Binding the sheet of a fimbrial subunit with a minibinder

An exposed β-strand poses a double chemical problem: its backbone needs hydrogen-bond partners, while the nonpolar side chains beside it need shelter from water. The CS1 type fimbrial major subunit of Pseudomonas presented such a site to an 82-residue minibinder. All structures and binding effects described here were inferred by computation, not observed in experiments.

Target sequence: MTHRVNHMIKQCILGTLMATAVLASVGAWAAREEHTFEVSLTIPSRPFYIIPAEPDWIHRTQRLAWDYPRATLGGLEKNFDLRHDSGAIEARLGSDPYLENGRPGEVIELQVTFNAVELSSHITPRQVLSQEEAAAGKRVALKISPVEPAGGYRSGDYSGNVVLLFNARAPGVE

Starting binder sequence: DDDEDEDDEDEDEDEDFLALIRMENPANGRAWYYLYVDMPGNLDGDDDDGEESRARMRAIRERRRAEMLRILEEQIRALAAR

In silico complex, binder last:
Amino acid sequence: MTHRVNHMIKQCILGTLMATAVLASVGAWAAREEHTFEVSLTIPSRPFYIIPAEPDWIHRTQRLAWDYPRATLGGLEKNFDLRHDSGAIEARLGSDPYLENGRPGEVIELQVTFNAVELSSHITPRQVLSQEEAAAGKRVALKISPVEPAGGYRSGDYSGNVVLLFNARAPGVE
Amino acid sequence: DDDEDEDDEDEDEDEDFLALIRMENPANGRAWYYLYVDMPGNLDGDDDDGEESRARMRAIRERRRAEMLRILEEQIRALAAR
Repeated sequence: MTHRVNHMIKQCILGTLMATAVLASVGAWAAREEHTFEVSLTIPSRPFYIIPAEPDWIHRTQRLAWDYPRATLGGLEKNFDLRHDSGAIEARLGSDPYLENGRPGEVIELQVTFNAVELSSHITPRQVLSQEEAAAGKRVALKISPVEPAGGYRSGDYSGNVVLLFNARAPGVE
Repeated sequence: DDDEDEDDEDEDEDEDFLALIRMENPANGRAWYYLYVDMPGNLDGDDDDGEESRARMRAIRERRRAEMLRILEEQIRALAAR
């Protein structure tokens, strides 16, 4: 019955997102507030949004394909529709992106581009859509590509994730 | 996984979560998106003990999940402060 843990985790993540002043810490509160905000925001217009162009993949694990003849690891490419009525859209990574198999030094670094802009975990985000592009709306690609390690890939099971953070610049902010 | 042990199936299901979260501060209307992409892989199959390998991968997923939630918490706090 391991899905009981899964249910509790989902409930914590989907918990109340209101009362932000009380919720300076954000763990379970962030998940609750996200759920509450989503319910309350489904009615108002959304001047800033990001949605996957093909939503079926986003809730599933994204296995990268191993090319046996070439001994290379394939990447991931997925399209998103973005729009912001009155400003540019910028992005960064939440942490350094890599896959690991749990053995020291055996990692596969990932390169992440969004709208052909390479992203990093640096605190200063990079612009991925200009104000003009964002106002018109645009379909762009997220691309996640493995970087072959020195000495080649080591076999095994790998686990990793990529966290992207997107925000909209306020109107008139440069 | 449709193994007879109904309890063991949940280990695979723990990886299916909300991948795209919109966060908005109701006091000032500022908003941002958090996108999480889970990307496990297997390069040549597993030649370790099945239970030891699964425990190792479970430990990695737990650590990365804690990091993911910490990042989310920090972003929400930054959004609330602005």

In the starting model, the binder's second strand ran along target residues Tyr158 to Phe166. Its first strand lay near target Phe48 and Ile58, and its second helix crossed the target surface around Glu100. Each variant was made from the template, meaning the best design up to that point, and compared with it. Mutated residues always belong to the binder, and their contact partners to the target.

1. Leu35Tyr changed a second-strand leucine that touched target Ile58, Phe80, Leu164 and Phe166. When placed in the template, it was predicted to shift binding unfavorably. The tyrosine lost the Phe166 contact and the backbone hydrogen bond to Leu164, and the binder moved. A larger ring with a polar tip probably fitted this nonpolar pocket poorly.

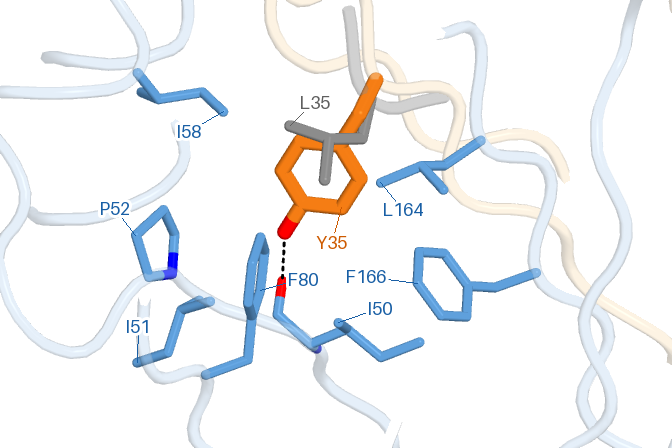
Leu35Tyr, with the old side chain in gray, the new one in orange, and target residues including Ile58, Phe80, Leu164 and Phe166 in blue. Only one of the repeated predictions is pictured each time, with dashes for its possible hydrogen bonds; a bond that most other predictions lack is treated as absent in the text.

2. Pro40Ala replaced a second-strand proline that rested against target Thr61. Predicted binding went up, and this variant became the template. The binder resettled, with Ala40 hydrogen-bonded through its backbone to target Gln62 and Leu64. Proline has no amide hydrogen to donate, so replacing it plausibly let the strand pair more fully along this edge.

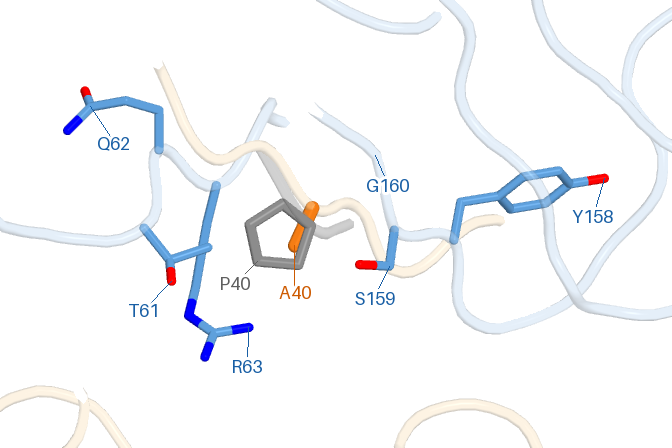
Pro40Ala beside target Thr61, Gln62, Arg63 and Ser159.

3. Glu73Asp shortened a second-helix side chain that had no lasting contact with the target. The mutation was expected to leave the strength of the complex about unchanged, and it was not kept. The aspartate also found no partner, consistent with a conservative change outside the interface.

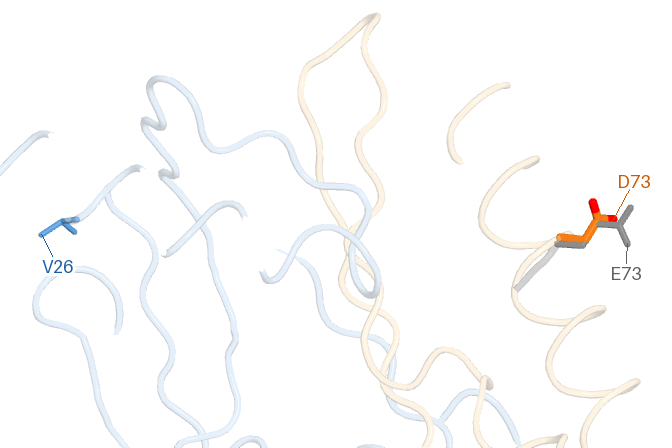
Glu73Asp, shown with target Val26.

4. Ile21Thr, Leu35Asn and Gly41Ala were made together. First-strand Ile21 had no regular partner, Leu35 occupied its nonpolar pocket, and second-strand Gly41 paired with the backbone of target Tyr158. Under these mutations, the modelled interface became weaker. The binder shifted, Thr21 stayed unengaged, and Ala41 added a contact with target Leu73. Asn35 held Leu164 but lost Ile58, Phe80 and Phe166. A polar amide in this pocket was a likely cost, although its effect was not isolated.

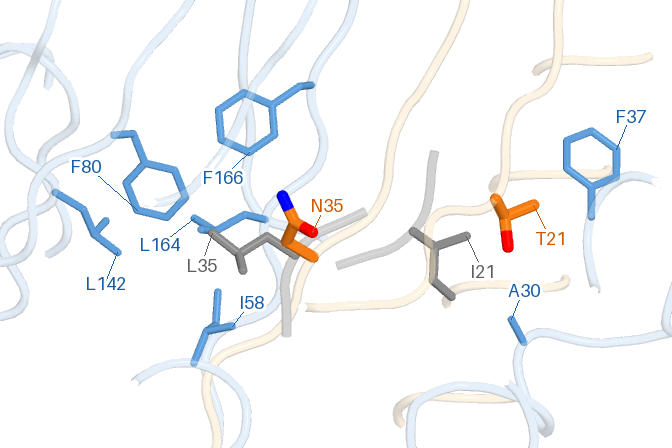
Leu35Asn and Ile21Thr, with target residues including Ile58, Phe80, Leu164 and Phe166.

5. Leu35Ile put an isomer in place of the leucine lying among target Ile58, Phe80, Leu164 and Phe166. Following this mutation, the binder was predicted to bind about as strongly as before, and the template stayed. Isoleucine lost Ile58 but retained the other partners and the backbone bond, suggesting that the pocket tolerated different branching at the same size and polarity.

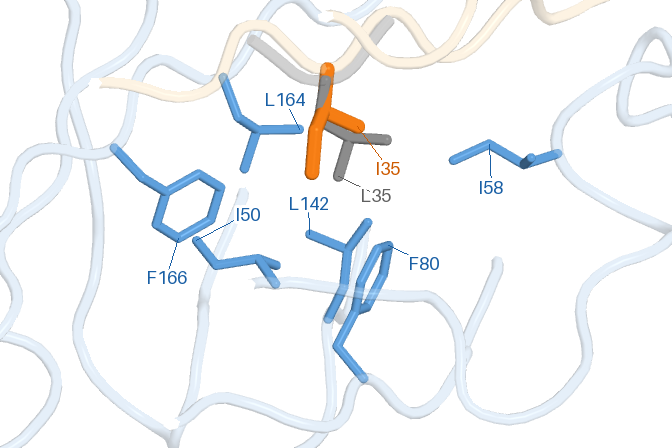
Leu35Ile among target Ile58, Phe80, Leu142, Leu164 and Phe166.

6. Tyr36Pro and Asn42Arg altered the second strand, where Tyr36 touched target Asn161 and Asn42 hydrogen-bonded to Asp157. Binding was expected to increase relative to the template, and both mutations were carried forward. Arg42 formed a salt bridge with Asp157, while Pro36 only grazed Val162 and Val163. The charge pair offered the readier explanation, but neither mutation was tested alone.

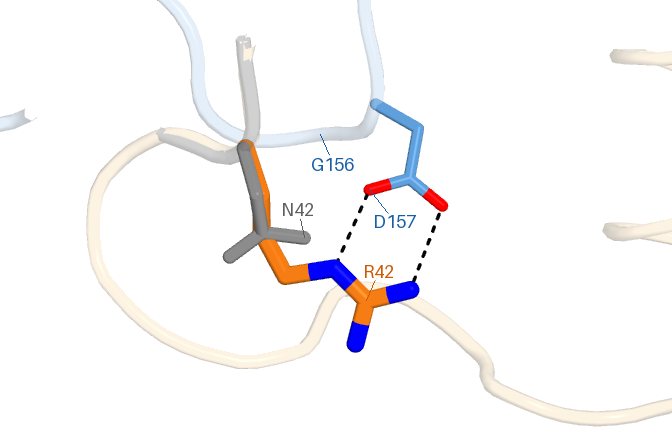
Asn42Arg beside target Gly156 and Asp157.

7. Trp32Met, Ala40Leu and Gly45Leu spanned the second strand and the following loop. Trp32 touched target Asn167, Ala40 paired with Gln62 and Leu64, and Gly45 had no persistent contact. Placed in the template, the set shifted computed binding favorably, and all three were adopted. Met32 met target Leu165, Leu40 kept its backbone bonds while reaching Thr61 and Ser159, and Leu45 lay against Tyr68. Additional buried surface probably helped, though the gain could not be assigned to any one position.

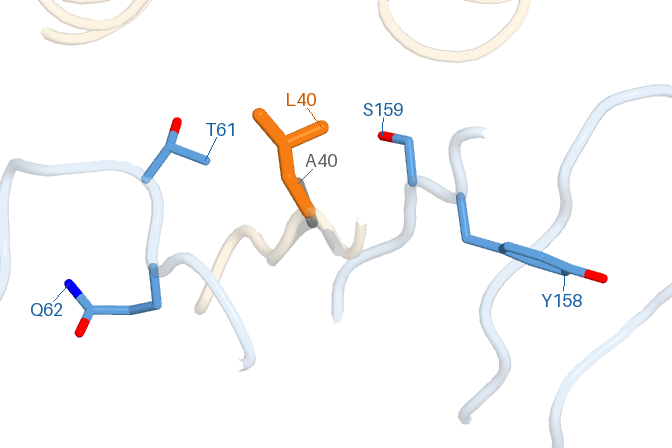
Ala40Leu near target Thr61, Gln62 and Ser159, with the old binder overlaid on the new pose.

8. Gly29Asn and Asp38Lys both fell in the second strand. Gly29 had no regular partner, whereas Asp38 hydrogen-bonded to target Thr61 and paired with the backbone of Gln62. Predicted binding went down sharply. Lys38 lost the hydrogen bond to Thr61, and Asn29 engaged Phe48 and the backbone of Ala168. Binder Ala31 now paired with target Phe166, the partner of binder Tyr33 in the template. This suggested that part of the strand had slipped in register, its residue-by-residue alignment with the target.

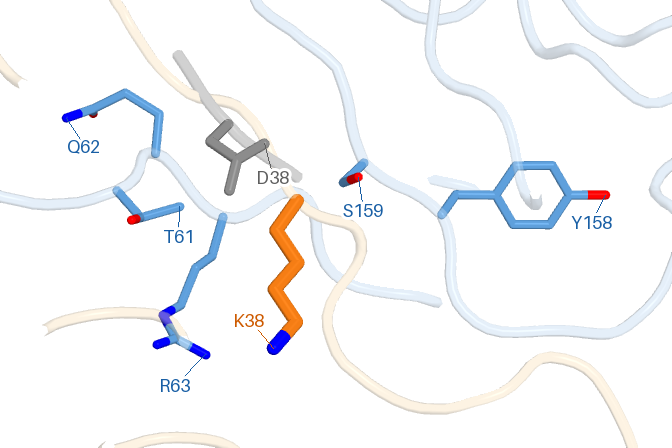
Asp38Lys near target Thr61, Gln62 and Arg63, with the old binder overlaid on the new pose.

9. Gly29Asn, Arg30Val and Leu35Ile changed two unengaged second-strand residues and the pocket leucine, whose backbone paired with target Leu164. The combination was expected to weaken the complex greatly. Asn29 bonded to target Ala168, Val30 made only glancing contacts, and Ile35 paired with Val162 instead of Leu164. Since isoleucine alone had been tolerated, this two-residue slip more likely involved the other mutations.

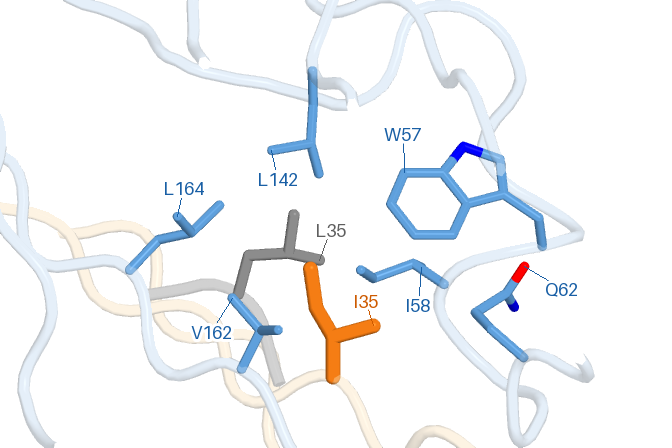
Leu35Ile near target Trp57, Ile58, Val162 and Leu164, with the old binder overlaid on the new pose.

10. Tyr33Ile and Met39Pro replaced two extensively engaged second-strand residues. Tyr33 touched target Phe48, Tyr49, Ile50 and Phe166 and hydrogen-bonded to the Ile50 backbone. Met39 lay among Leu64, Leu110, Ile144, Asn161 and Val162 and paired with Gly160. Under these mutations, the modelled interface became far weaker. Ile33 moved into the pocket that binder Leu35 had filled, while Pro39 touched Leu99 and Tyr158 without the backbone bond. Losing either the aromatic anchor or the backbone donor could have displaced the strand.

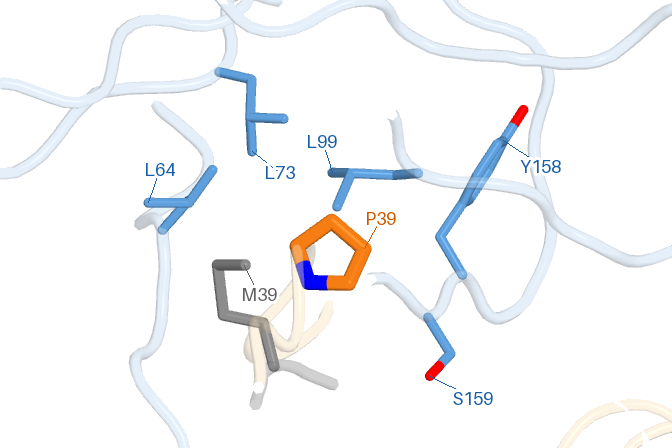
Met39Pro near target Leu64, Leu99 and Tyr158, with the old binder overlaid on the new pose.

11. Gly29Asn and Tyr33Ile changed the unengaged glycine and the tyrosine lying between target Phe48, Ile50 and Phe166. Following these mutations, the binder was predicted to bind more weakly. Asn29 paired with target Ala168 and Ile33 with Leu164, and the hydrogen bond to Ile50 disappeared. New contacts from binder Ala27 to target Ala170 and Val173 apparently did not repay the altered register.

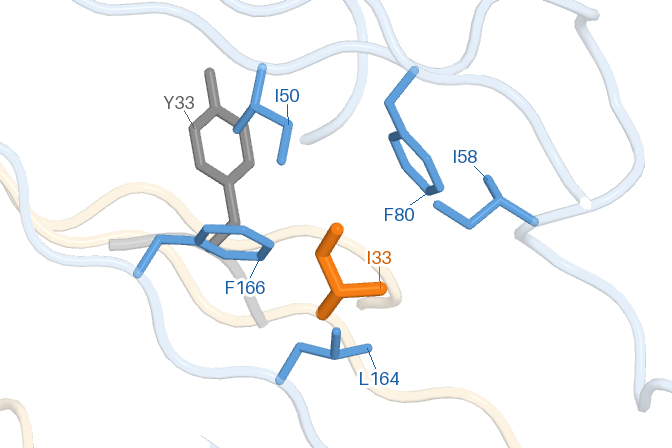
Tyr33Ile near target Ile50, Phe80, Leu164 and Phe166, with the old binder overlaid on the new pose.

12. Arg56Phe and Arg65Ser removed positive charges from the second helix. Arg56 touched target Gly102 near the like-charged Arg103, and Arg65 only brushed Asn161. Binding was expected to decrease greatly relative to the template. The variant could not be placed reliably on the target, so its contacts offered no explanation.

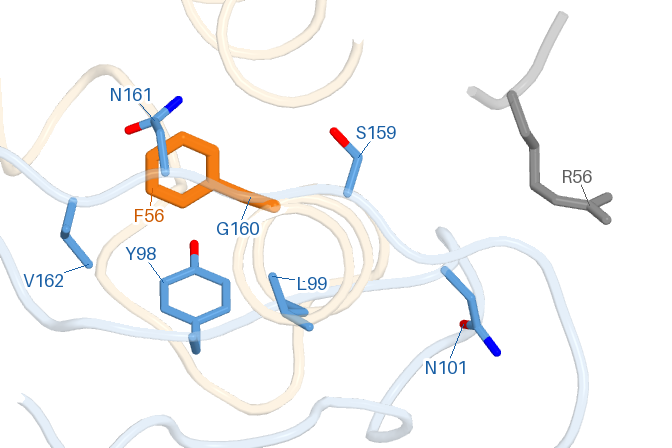
Arg56Phe, with the variant overlaid on the earlier pose and target residues including Tyr98, Asn101 and Asn161.

13. Tyr33Ile and Tyr34Leu removed adjacent rings from the second strand. Tyr33 lay by target Phe48, Ile50 and Phe166, and Tyr34 covered Val163 and Leu165. Placed in the template, the pair produced a large unfavorable shift in predicted binding. Ile33 again paired with Leu164, and Leu34 scarcely reached Val162. Every variant containing Ile33 had slipped, hinting that Tyr33 helped set the register, although it was never mutated alone.

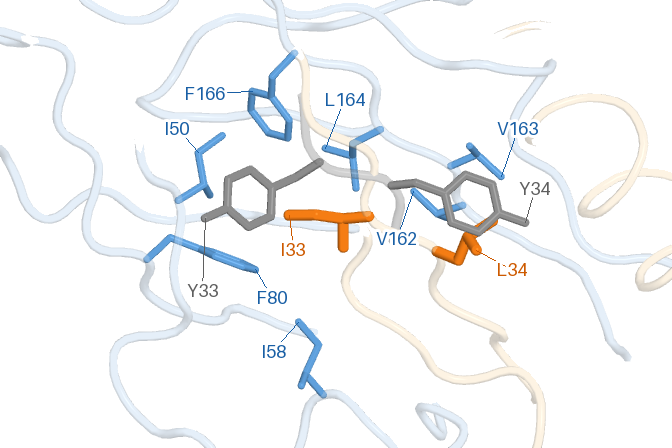
Tyr33Ile and Tyr34Leu near target Phe80, Val162, Val163 and Leu164, with the old binder overlaid on the new pose.

14. Arg64Gln replaced a second-helix arginine that formed a salt bridge with target Glu100, hydrogen-bonded to the backbones of Tyr98 and Asn161, and touched Gly160. Computed binding went down steeply. The binder moved, and glutamine kept only Gly160 while adding a hydrogen bond to the Ser159 backbone. The shorter, neutral side chain probably could not replace arginine's combination of reach, charge and hydrogen-bond donors.

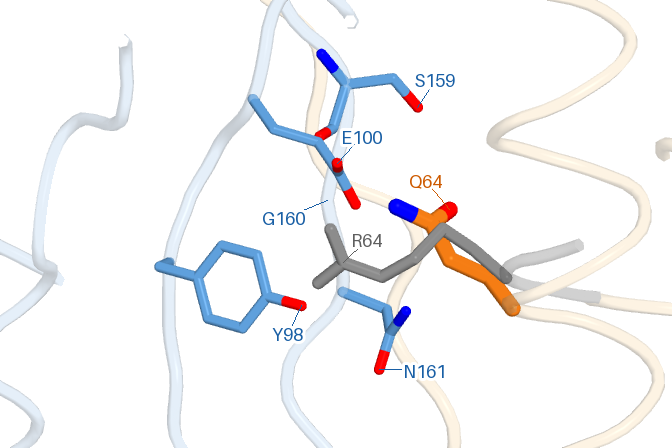
Arg64Gln with target Tyr98, Glu100, Ser159, Gly160 and Asn161.

15. Gly29Asn alone added a side chain at a second-strand position with no lasting target contact. It was expected to weaken the complex severely. Asn29 engaged target Phe48 and Ala168, binder Ala31 paired with Phe166, and binder Tyr33 left Phe48. This mutation thus sufficed for the slip seen in variants 8 and 9. Glycine perhaps allowed a backbone shape that favored the template's register. The contacts did not explain why variant 11 suffered less.

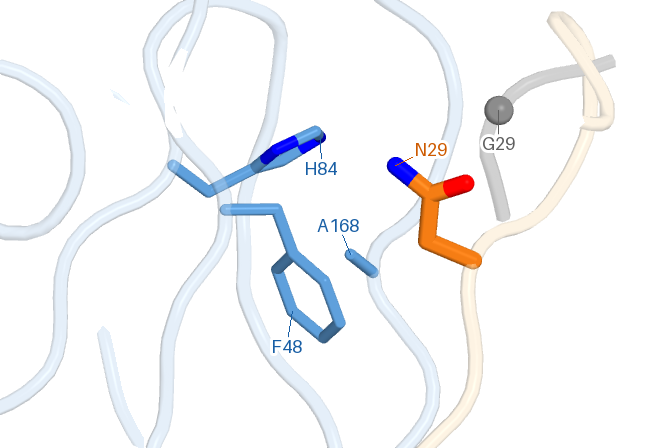
Gly29Asn near target Phe48, His84 and Ala168, with the old binder overlaid on the new pose.

16. Ile60Val trimmed a second-helix residue resting on target Glu100, Asn101 and Gly102. Under this mutation, the modelled interface became neither clearly stronger nor weaker, and the template was retained. Valine touched only Glu100, which suggested that the other contacts with this polar surface contributed little.

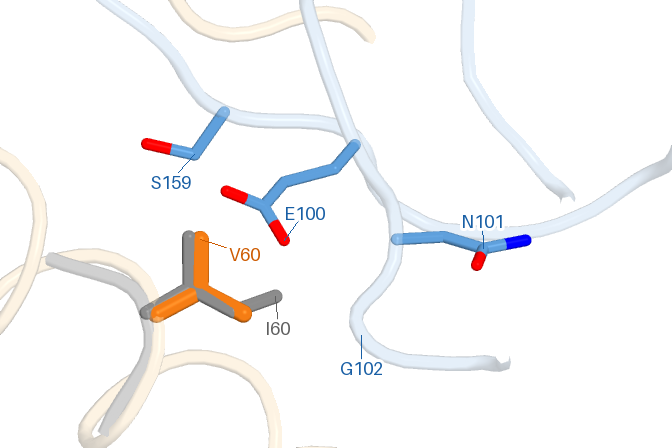
Ile60Val beside target Glu100, Asn101 and Gly102.

17. Gly29Asn and Arg77Ala changed residues in the second strand and second helix, neither regularly touching the target. Following these mutations, the binder was predicted to bind far more weakly. Ala77 remained unengaged, while Asn29 paired with target Ala168 and the strand slipped as before. Gly29Asn was probably enough to account for the loss.

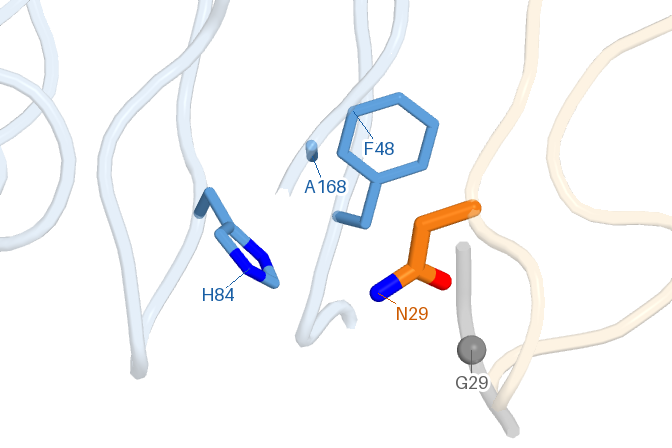
Gly29Asn with target Phe48, His84 and Ala168, the old binder superimposed on the new pose.

18. Asp1Ser changed the binder's first residue, in a loop with no persistent target contact. Binding was expected to stay about level with the template, and the mutation was not adopted. Serine likewise found no partner, so the terminal side-chain charge appeared unimportant.

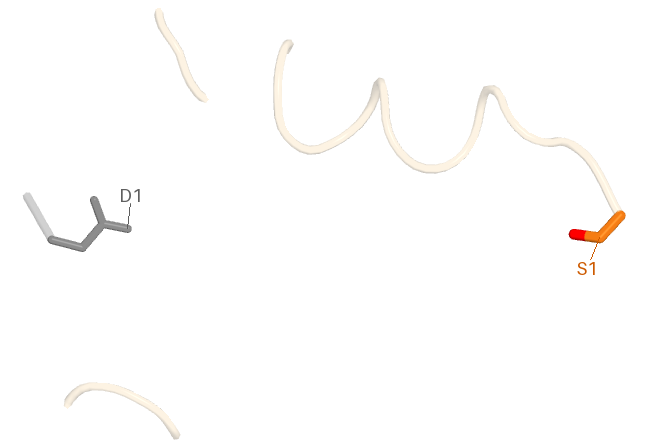
Asp1Ser, with the old binder overlaid on the new pose and no target residue near enough to be drawn.

The best design was variant 7, which carried Trp32Met, Tyr36Pro, Pro40Leu (by way of alanine), Asn42Arg and Gly45Leu. It was predicted to bind far better than the starting design, and its interface was modelled with confidence.

Final binder sequence: DDDEDEDDEDEDEDEDFLALIRMENPANGRAMYYLPVDMLGRLDLDDDDGEESRARMRAIRERRRAEMLRILEEQIRALAAR

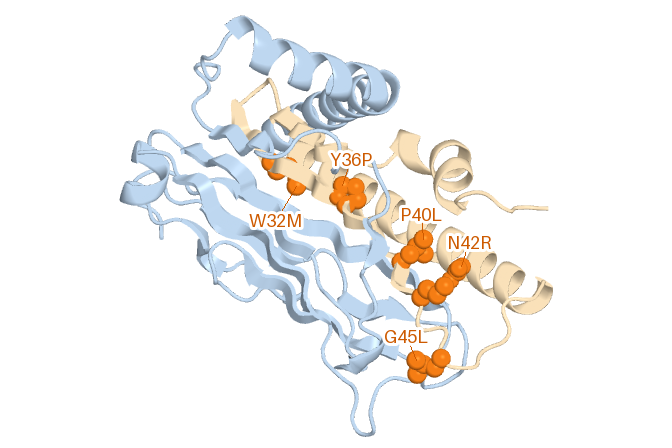
The whole final complex, with the target in pale blue, the binder in pale orange, and side chains that differ from the start as orange spheres.

The predictions favored a binder strand held in register along target Tyr158 to Phe166 and paired on its other edge with Gln62 and Leu64. Binder Tyr33, Leu35, Val37, Met39 and Leu43 supplied the main nonpolar contacts. Position 35 suited a medium aliphatic side chain, either leucine or isoleucine, and position 40 suited a residue with a free backbone NH. Methionine at 32 and leucines at 40 and 45 were favored as a group. Around this core, the preferred designs matched arginines to target acids: Arg64 to Glu100 and, on less direct evidence, Arg42 to Asp157.

The predictions disfavored tyrosine at binder position 35, glutamine at 64, and asparagine in place of Gly29, even though that glycine made no lasting contact. Combinations that put asparagine at 35, replaced Tyr33, or removed both Arg56 and Arg65 also fared poorly. Proline was accommodated at 36, but appeared best avoided at 39 and 40, where the backbone paired with the target.